User: The target is a helix-turn-helix domain-containing protein from Lactobacillaceae.

Target sequence: MKIQTLTKEEQRLISFLPAGAERPRSQSELAALLYGNASNENKRKVRKLVNQSILDGAPVGSLHRSYNAGYFLITNEDERLAALQTLRTQSSSLIKRADKLRRTALWTN

Starting nanobody, numbered sequentially: QVQLVETGGGLVQPGGSLRLSCTASGFIFEINMMTWYRQAPGKQRELVAVILSEGNITNYTDSVRGRFTISRDNTKNMVYLQMNSLKPEDTAVYYCNVNAGSSWGQGTQVTVSS

Co-folded model of the target and the binder:
Amino acid sequence: MKIQTLTKEEQRLISFLPAGAERPRSQSELAALLYGNASNENKRKVRKLVNQSILDGAPVGSLHRSYNAGYFLITNEDERLAALQTLRTQSSSLIKRADKLRRTALWTN
Amino acid sequence: QVQLVETGGGLVQPGGSLRLSCTASGFIFEINMMTWYRQAPGKQRELVAVILSEGNITNYTDSVRGRFTISRDNTKNMVYLQMNSLKPEDTAVYYCNVNAGSSWGQGTQVTVSS
Repeated sequence: MKIQTLTKEEQRLISFLPAGAERPRSQSELAALLYGNASNENKRKVRKLVNQSILDGAPVGSLHRSYNAGYFLITNEDERLAALQTLRTQSSSLIKRADKLRRTALWTN
Repeated sequence: QVQLVETGGGLVQPGGSLRLSCTASGFIFEINMMTWYRQAPGKQRELVAVILSEGNITNYTDSVRGRFTISRDNTKNMVYLQMNSLKPEDTAVYYCNVNAGSSWGQGTQVTVSS
């Protein structure tokens, strides 16, 4: 299949994303828009939906800056590169934590 | 295979209007999100407008909001971009695209100059 089709839920997510990285929409705002409230369960659903939409080829970016965190619709290459760097940083952090856990888990089963 | 053919570009004075068309084939049109992008000389390609599969849900970049209207006709496998109040900064090659995919047509040139 040459085209990755987006689900209706993924398309709905895109409809709520601001175009461009200057005004990302928070996880809480998206949870309220998509699912009715910003409960922890609904915020988790937003995270899963964003992750799946990116895997399905949607141009969804994320920012994890201390002052401006959230999600946006990628509009150009500079924004695509910024979104990639965010994912790269998250991947490096997970790898570092896994390495530390490997060293502290000293028991055998 | 995915094919996208853009038409309707041209030369227009500032304040003028153009309507772009995109004919799509090689996929099930009515279930897919369609987009318009543009690329000016020496600049990166940028998103202009998005229309969801249901056709009544749209999104626009801020620079065109209120001036451009994206629409689709699922019976003809076509997506349109009505461009009103055109400005010199709208000068670009315009491309349509499906699901932000990697298949591109040749585009259609829009030139806005006095």

Advisor: Each effect comes from comparing modelled interfaces, so structures and outcomes alike are computed, not measured.

User: How does Asn99 to Val, in the binder's CDR3, change affinity for the target?

Advisor: It probably raises it, and the edit is carried forward. Asn99 hydrogen-bonds to the backbone of target Gln4, whereas valine only grazes Gln4, Leu6 and the Gly57 to Pro59 stretch. These largely nonpolar surroundings may suit valine better than an amide, though such light contacts hardly explain the gain.

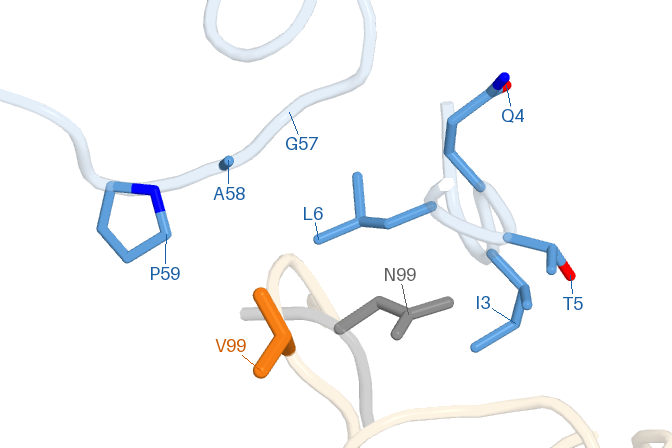
Asn99 to Val near target Gln4, Leu6 and Pro59, with the old side chain gray, the new one orange and target residues blue. Throughout, dashed lines are the polar contacts of just the one model drawn; the description keeps to bonds found in a majority of the models.

User: Is predicted binding lower or higher after Asn59 to Phe, in CDR2?

Advisor: Lower. The ring rests on target Ile14 and Ser15, but asparagine's hydrogen bond to the backbone of target Leu17 goes, as does the salt bridge from binder Asp62 to target Arg23. The bulky ring may unsettle its neighbours.

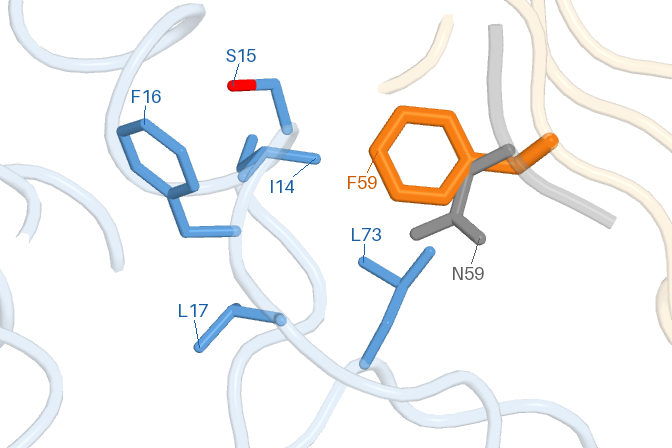
Asn59 to Phe beside target Ile14, Ser15 and Leu17.

User: Assume Ser53 to Gly is introduced in CDR2. Is binding predicted to drop?

Advisor: Yes, it is predicted to drop. Ser53 hydrogen-bonds to Gln11, on a target helix, through both backbone and side chain. Glycine keeps only the backbone bond, which suggests the hydroxyl matters.

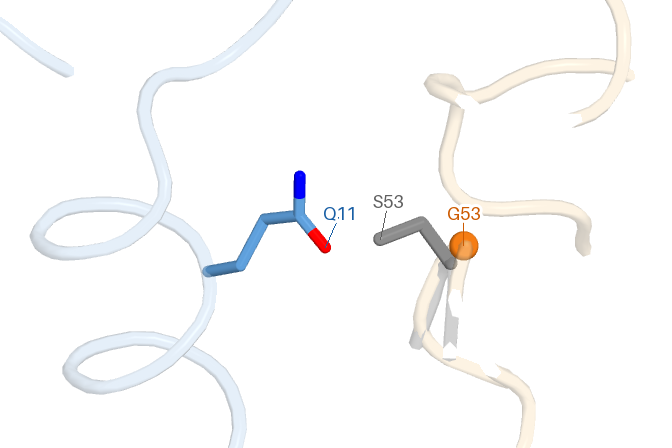
Ser53 to Gly beside target Gln11.

User: Does Ser53 to Tyr give better affinity than the running best has?

Advisor: No, predicted affinity is poorer. Tyrosine lies against target Lys8 and Gln11 but makes neither of serine's hydrogen bonds, and binder Glu54 loses its salt bridge to Lys8. With the glycine result, this points to a small side chain that can bond to Gln11.

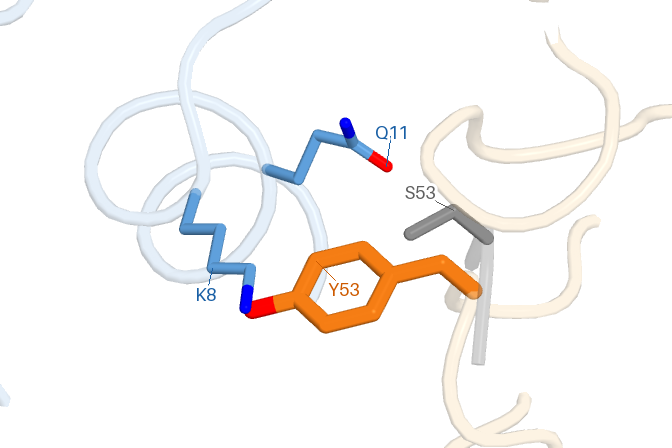
Ser53 to Tyr beside target Lys8 and Gln11.

User: How does Ala100 to Lys, in CDR3, alter recognition of the target?

Advisor: Recognition is predicted to worsen. Alanine sits against Gly57 in a target loop. Lysine keeps that contact and adds hydrogen bonds to the backbones of target Gln4 and Asp56, so the contacts don't explain the decline. Confining a long, charged chain may cost more than those bonds repay.

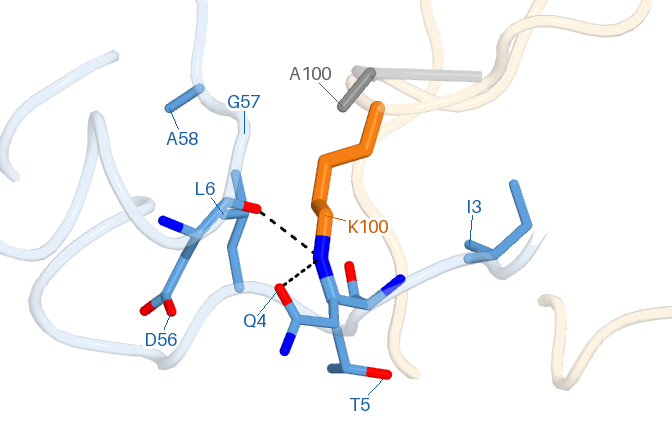
Ala100 to Lys among target Gln4, Asp56 and Gly57.

User: Would you expect Asn32 to Arg, in CDR1, to help the binder engage the target?

Advisor: No, it is expected to hinder engagement. Asn32 hydrogen-bonds to Thr5 in the target's N-terminal loop. Arginine instead lies along Ile3 and Thr5 and bonds to the Gln4 backbone, while binder Ile31 loses its hold on Thr5. The shorter amide seems the better fit.

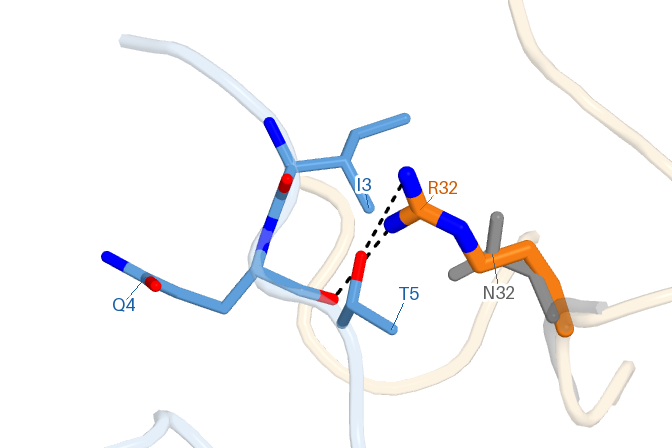
Asn32 to Arg beside target Ile3, Gln4 and Thr5.

User: How does Leu52 to Phe, in CDR2, change affinity?

Advisor: It probably leaves it about unchanged, so leucine stays. Leucine covers target Gln11 and Ser15, while phenylalanine covers Lys8, Gln11 and Arg12. Either hydrophobic side chain appears able to rest on this helix face.

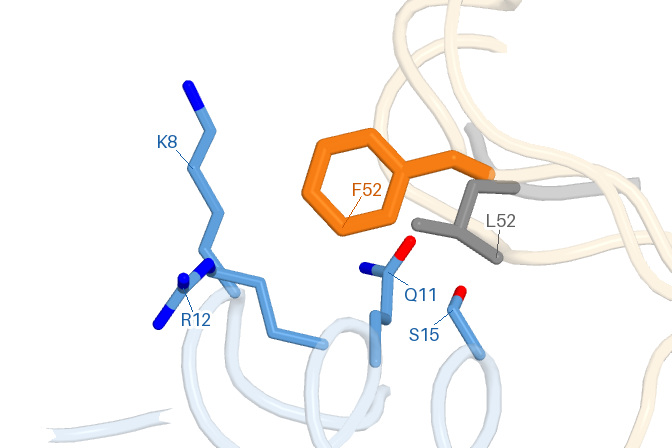
Leu52 to Phe against target Lys8, Gln11, Arg12 and Ser15.

User: Is predicted binding lower or higher after Glu54 to Tyr, in CDR2?

Advisor: Higher, and Tyr54 joins Val99 in the running best. Glutamate forms a salt bridge with target Lys8, whereas tyrosine packs against that lysine and hydrogen-bonds to its backbone. An exposed salt bridge competes with water, so a ring covering lysine's hydrocarbon stem may be worth more.

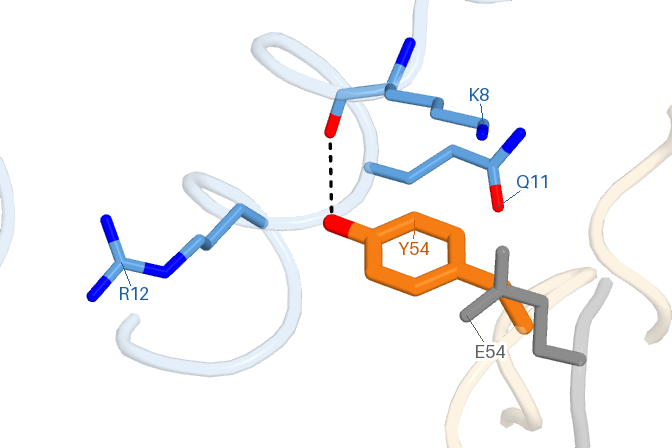
Glu54 to Tyr beside target Lys8, Gln11 and Arg12.

User: Assume Leu52 to Asn is introduced. Is binding predicted to drop?

Advisor: Yes, a drop is predicted. Where leucine spans target Gln11 and Ser15, asparagine only brushes Gln11, and binder Tyr54 loses its bond to the Lys8 backbone. A polar amide seems a poor substitute for leucine's packing, even against polar target residues.

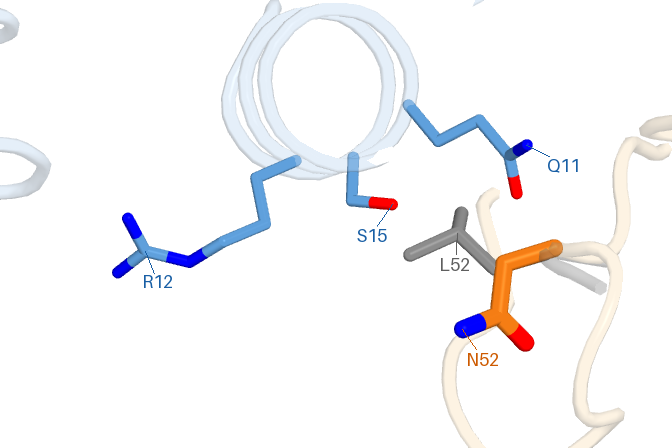
Leu52 to Asn near target Gln11 and Ser15.

User: Does Asn59 to Ile give better affinity than the running best has?

Advisor: Yes, predicted affinity is better, and Ile59 is kept. Asparagine's hydrogen bonds to the backbones of target Ile14 and Leu17 give way to packing on Ile14, Ser15 and the strand residue Leu73. Phenylalanine lacks the Leu73 contact, so bridging helix and strand may be what pays.

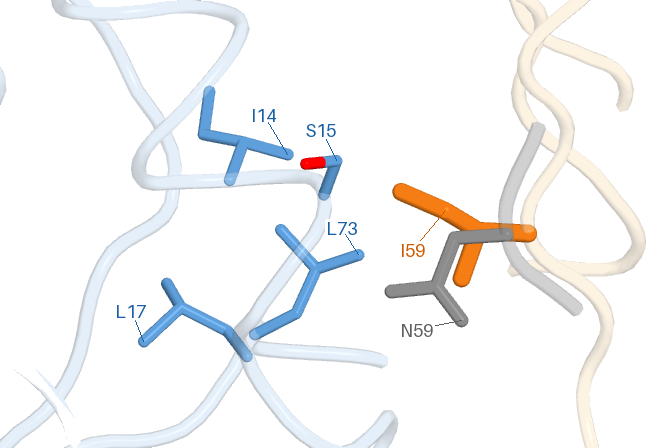
Asn59 to Ile among target Ile14, Ser15, Leu17 and Leu73.

User: How does Leu52 to Thr alter recognition of the target?

Advisor: Recognition is predicted to worsen sharply. Threonine loses leucine's contact with target Gln11 and scarcely reaches Ser15. Binder Ser53 also loses its backbone bond to Gln11, and Tyr54 its packing on Lys8, suggesting that position 52 helps seat the whole loop.

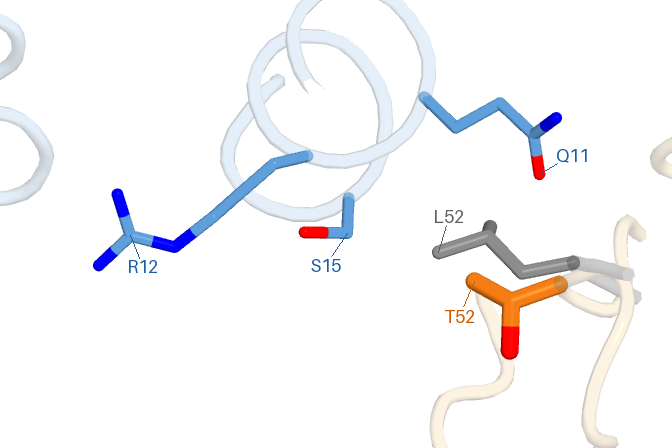
Leu52 to Thr near target Gln11 and Ser15.

User: Would you expect Ile57 to Thr, in CDR2, to help engagement?

Advisor: No, engagement seems unaffected in the prediction, and isoleucine stays. Both side chains merely skim target Ser15, so there is probably little to gain or lose by making this one polar.

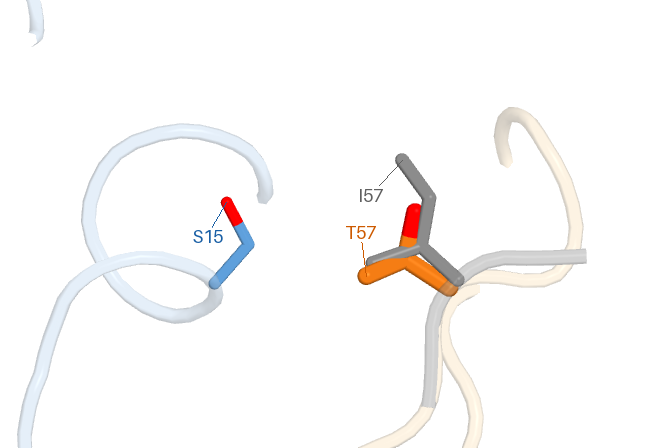
Ile57 to Thr near target Ser15.

User: How does Ile59 to Leu change affinity?

Advisor: It probably lowers it a great deal. Leucine still meets target Ile14 and Ser15 but loses Leu73, and in CDR1, Ile31 loses its backbone bond to target Gln11 and Asn32 its packing on Thr5. The two side chains are isomers, so shape is the likely cause: isoleucine branches closer to the backbone.

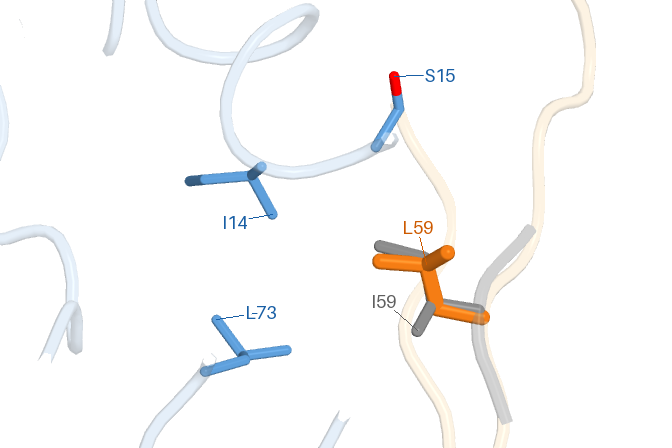
Ile59 to Leu beside target Ile14, Ser15 and Leu73.

User: Is predicted binding lower or higher after Tyr54 to Ser?

Advisor: Much lower. Tyrosine packs on target Lys8 and Gln11 and bonds to the Lys8 backbone, while serine makes no lasting contact with the target. It keeps a hydroxyl but apparently lacks the reach and surface that the ring supplies.

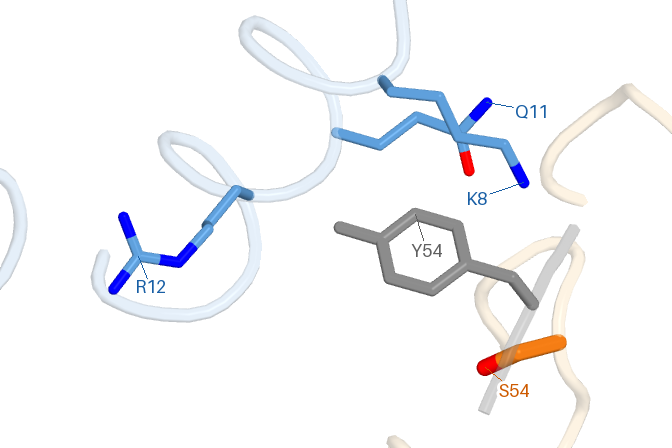
Tyr54 to Ser near target Lys8 and Gln11.

User: Assume Val50 to Leu is introduced in CDR2. Is binding predicted to drop?

Advisor: No, it is predicted to stay level, and valine is retained. Valine only grazes target Leu73, whereas leucine packs on both Ile14 and Leu73. Binder Val99 meanwhile loses contact with target Pro59, which may offset the added packing.

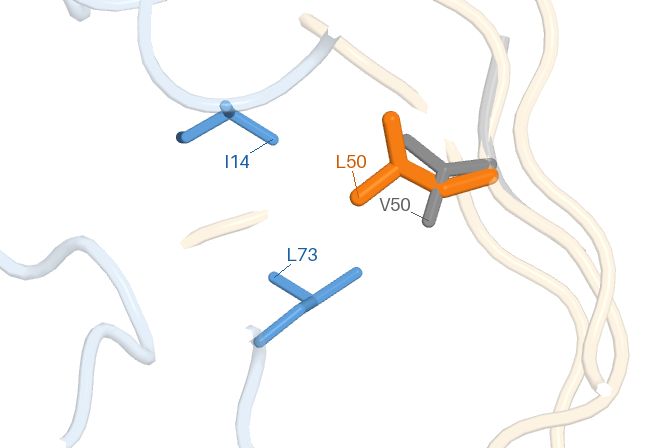
Val50 to Leu beside target Ile14 and Leu73.

User: Does Gly101 to Leu, in CDR3, give better affinity than the running best has?

Advisor: No, predicted affinity is about equal, so glycine stays. Glycine just brushes target Ile3, and leucine reaches Met1. Chain ends are often mobile, so that contact may be worth little, and binder Leu52 and Ile59 both lose their packing on target Ser15.

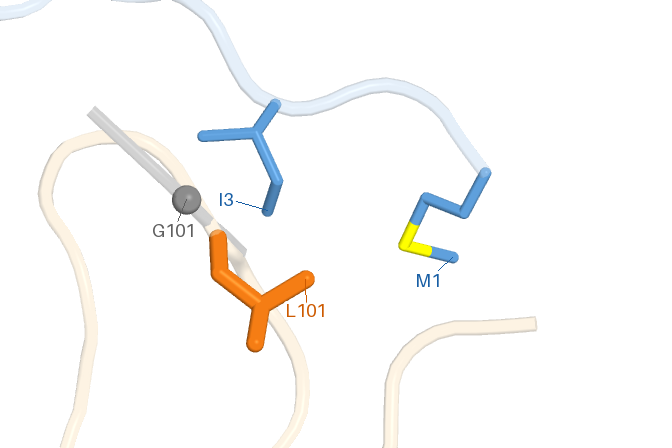
Gly101 to Leu near target Met1 and Ile3.

User: How does Leu52 to Arg alter recognition of the target?

Advisor: Recognition is predicted to become far worse. Arginine gives up leucine's contacts with target Gln11 and Ser15 to lie against Arg12, and binder Ser53 loses its backbone bond to Gln11. Like charges may repel here, but the poor results with asparagine and threonine suggest that lost hydrophobic packing also matters.

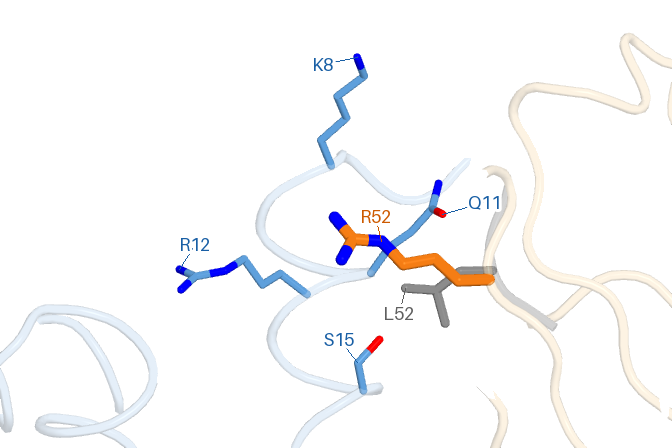
Leu52 to Arg near target Gln11, Arg12 and Ser15.

User: Which design is the best overall?

Advisor: It is the one combining Asn99 to Val, Glu54 to Tyr and Asn59 to Ile. Its interface is modelled with confidence, and it is predicted to bind far better than the starting nanobody.

Final sequence: QVQLVETGGGLVQPGGSLRLSCTASGFIFEINMMTWYRQAPGKQRELVAVILSYGNITIYTDSVRGRFTISRDNTKNMVYLQMNSLKPEDTAVYYCNVVAGSSWGQGTQVTVSS

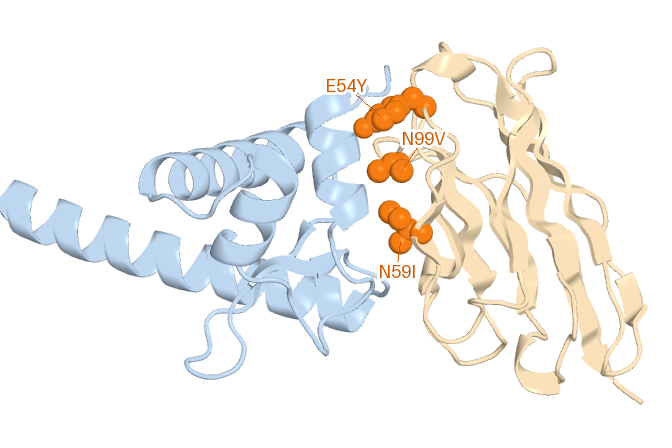
The whole final complex, with the target pale blue, the binder pale orange and the side chains that differ from the start as orange spheres.

User: What does this target want from a binder?

Advisor: Along the target helix from Lys8 to Ser15, the predictions favor a closely fitted CDR2. That means a sizeable hydrophobic residue, leucine or phenylalanine, at binder position 52, serine at 53 to bond with Gln11, and tyrosine at 54 to cover Lys8. At 59 they favor isoleucine, which links target Ile14 to Leu73.

At the target's loops, they favor compact binder side chains: Asn32 bonding to Thr5, Val99 against Pro59 and Ala100 against Gly57. The binder's framework also holds on, with Gln44 at target Asn76 to Asp78, Leu47 at Leu73 and Thr75, and Asp62 paired with Arg23. These positions go unedited, as do binder Phe27 and Val98 on target Ile3, and Ile31 and Met33 at Gln11, so their preferences are unknown.

The edits tried at binder positions 50, 57 and 101 make little predicted difference. The predictions argue against polar or charged residues at 52, glycine or tyrosine at 53, serine at 54, leucine or phenylalanine at 59, and long, positively charged side chains at 32 and 100.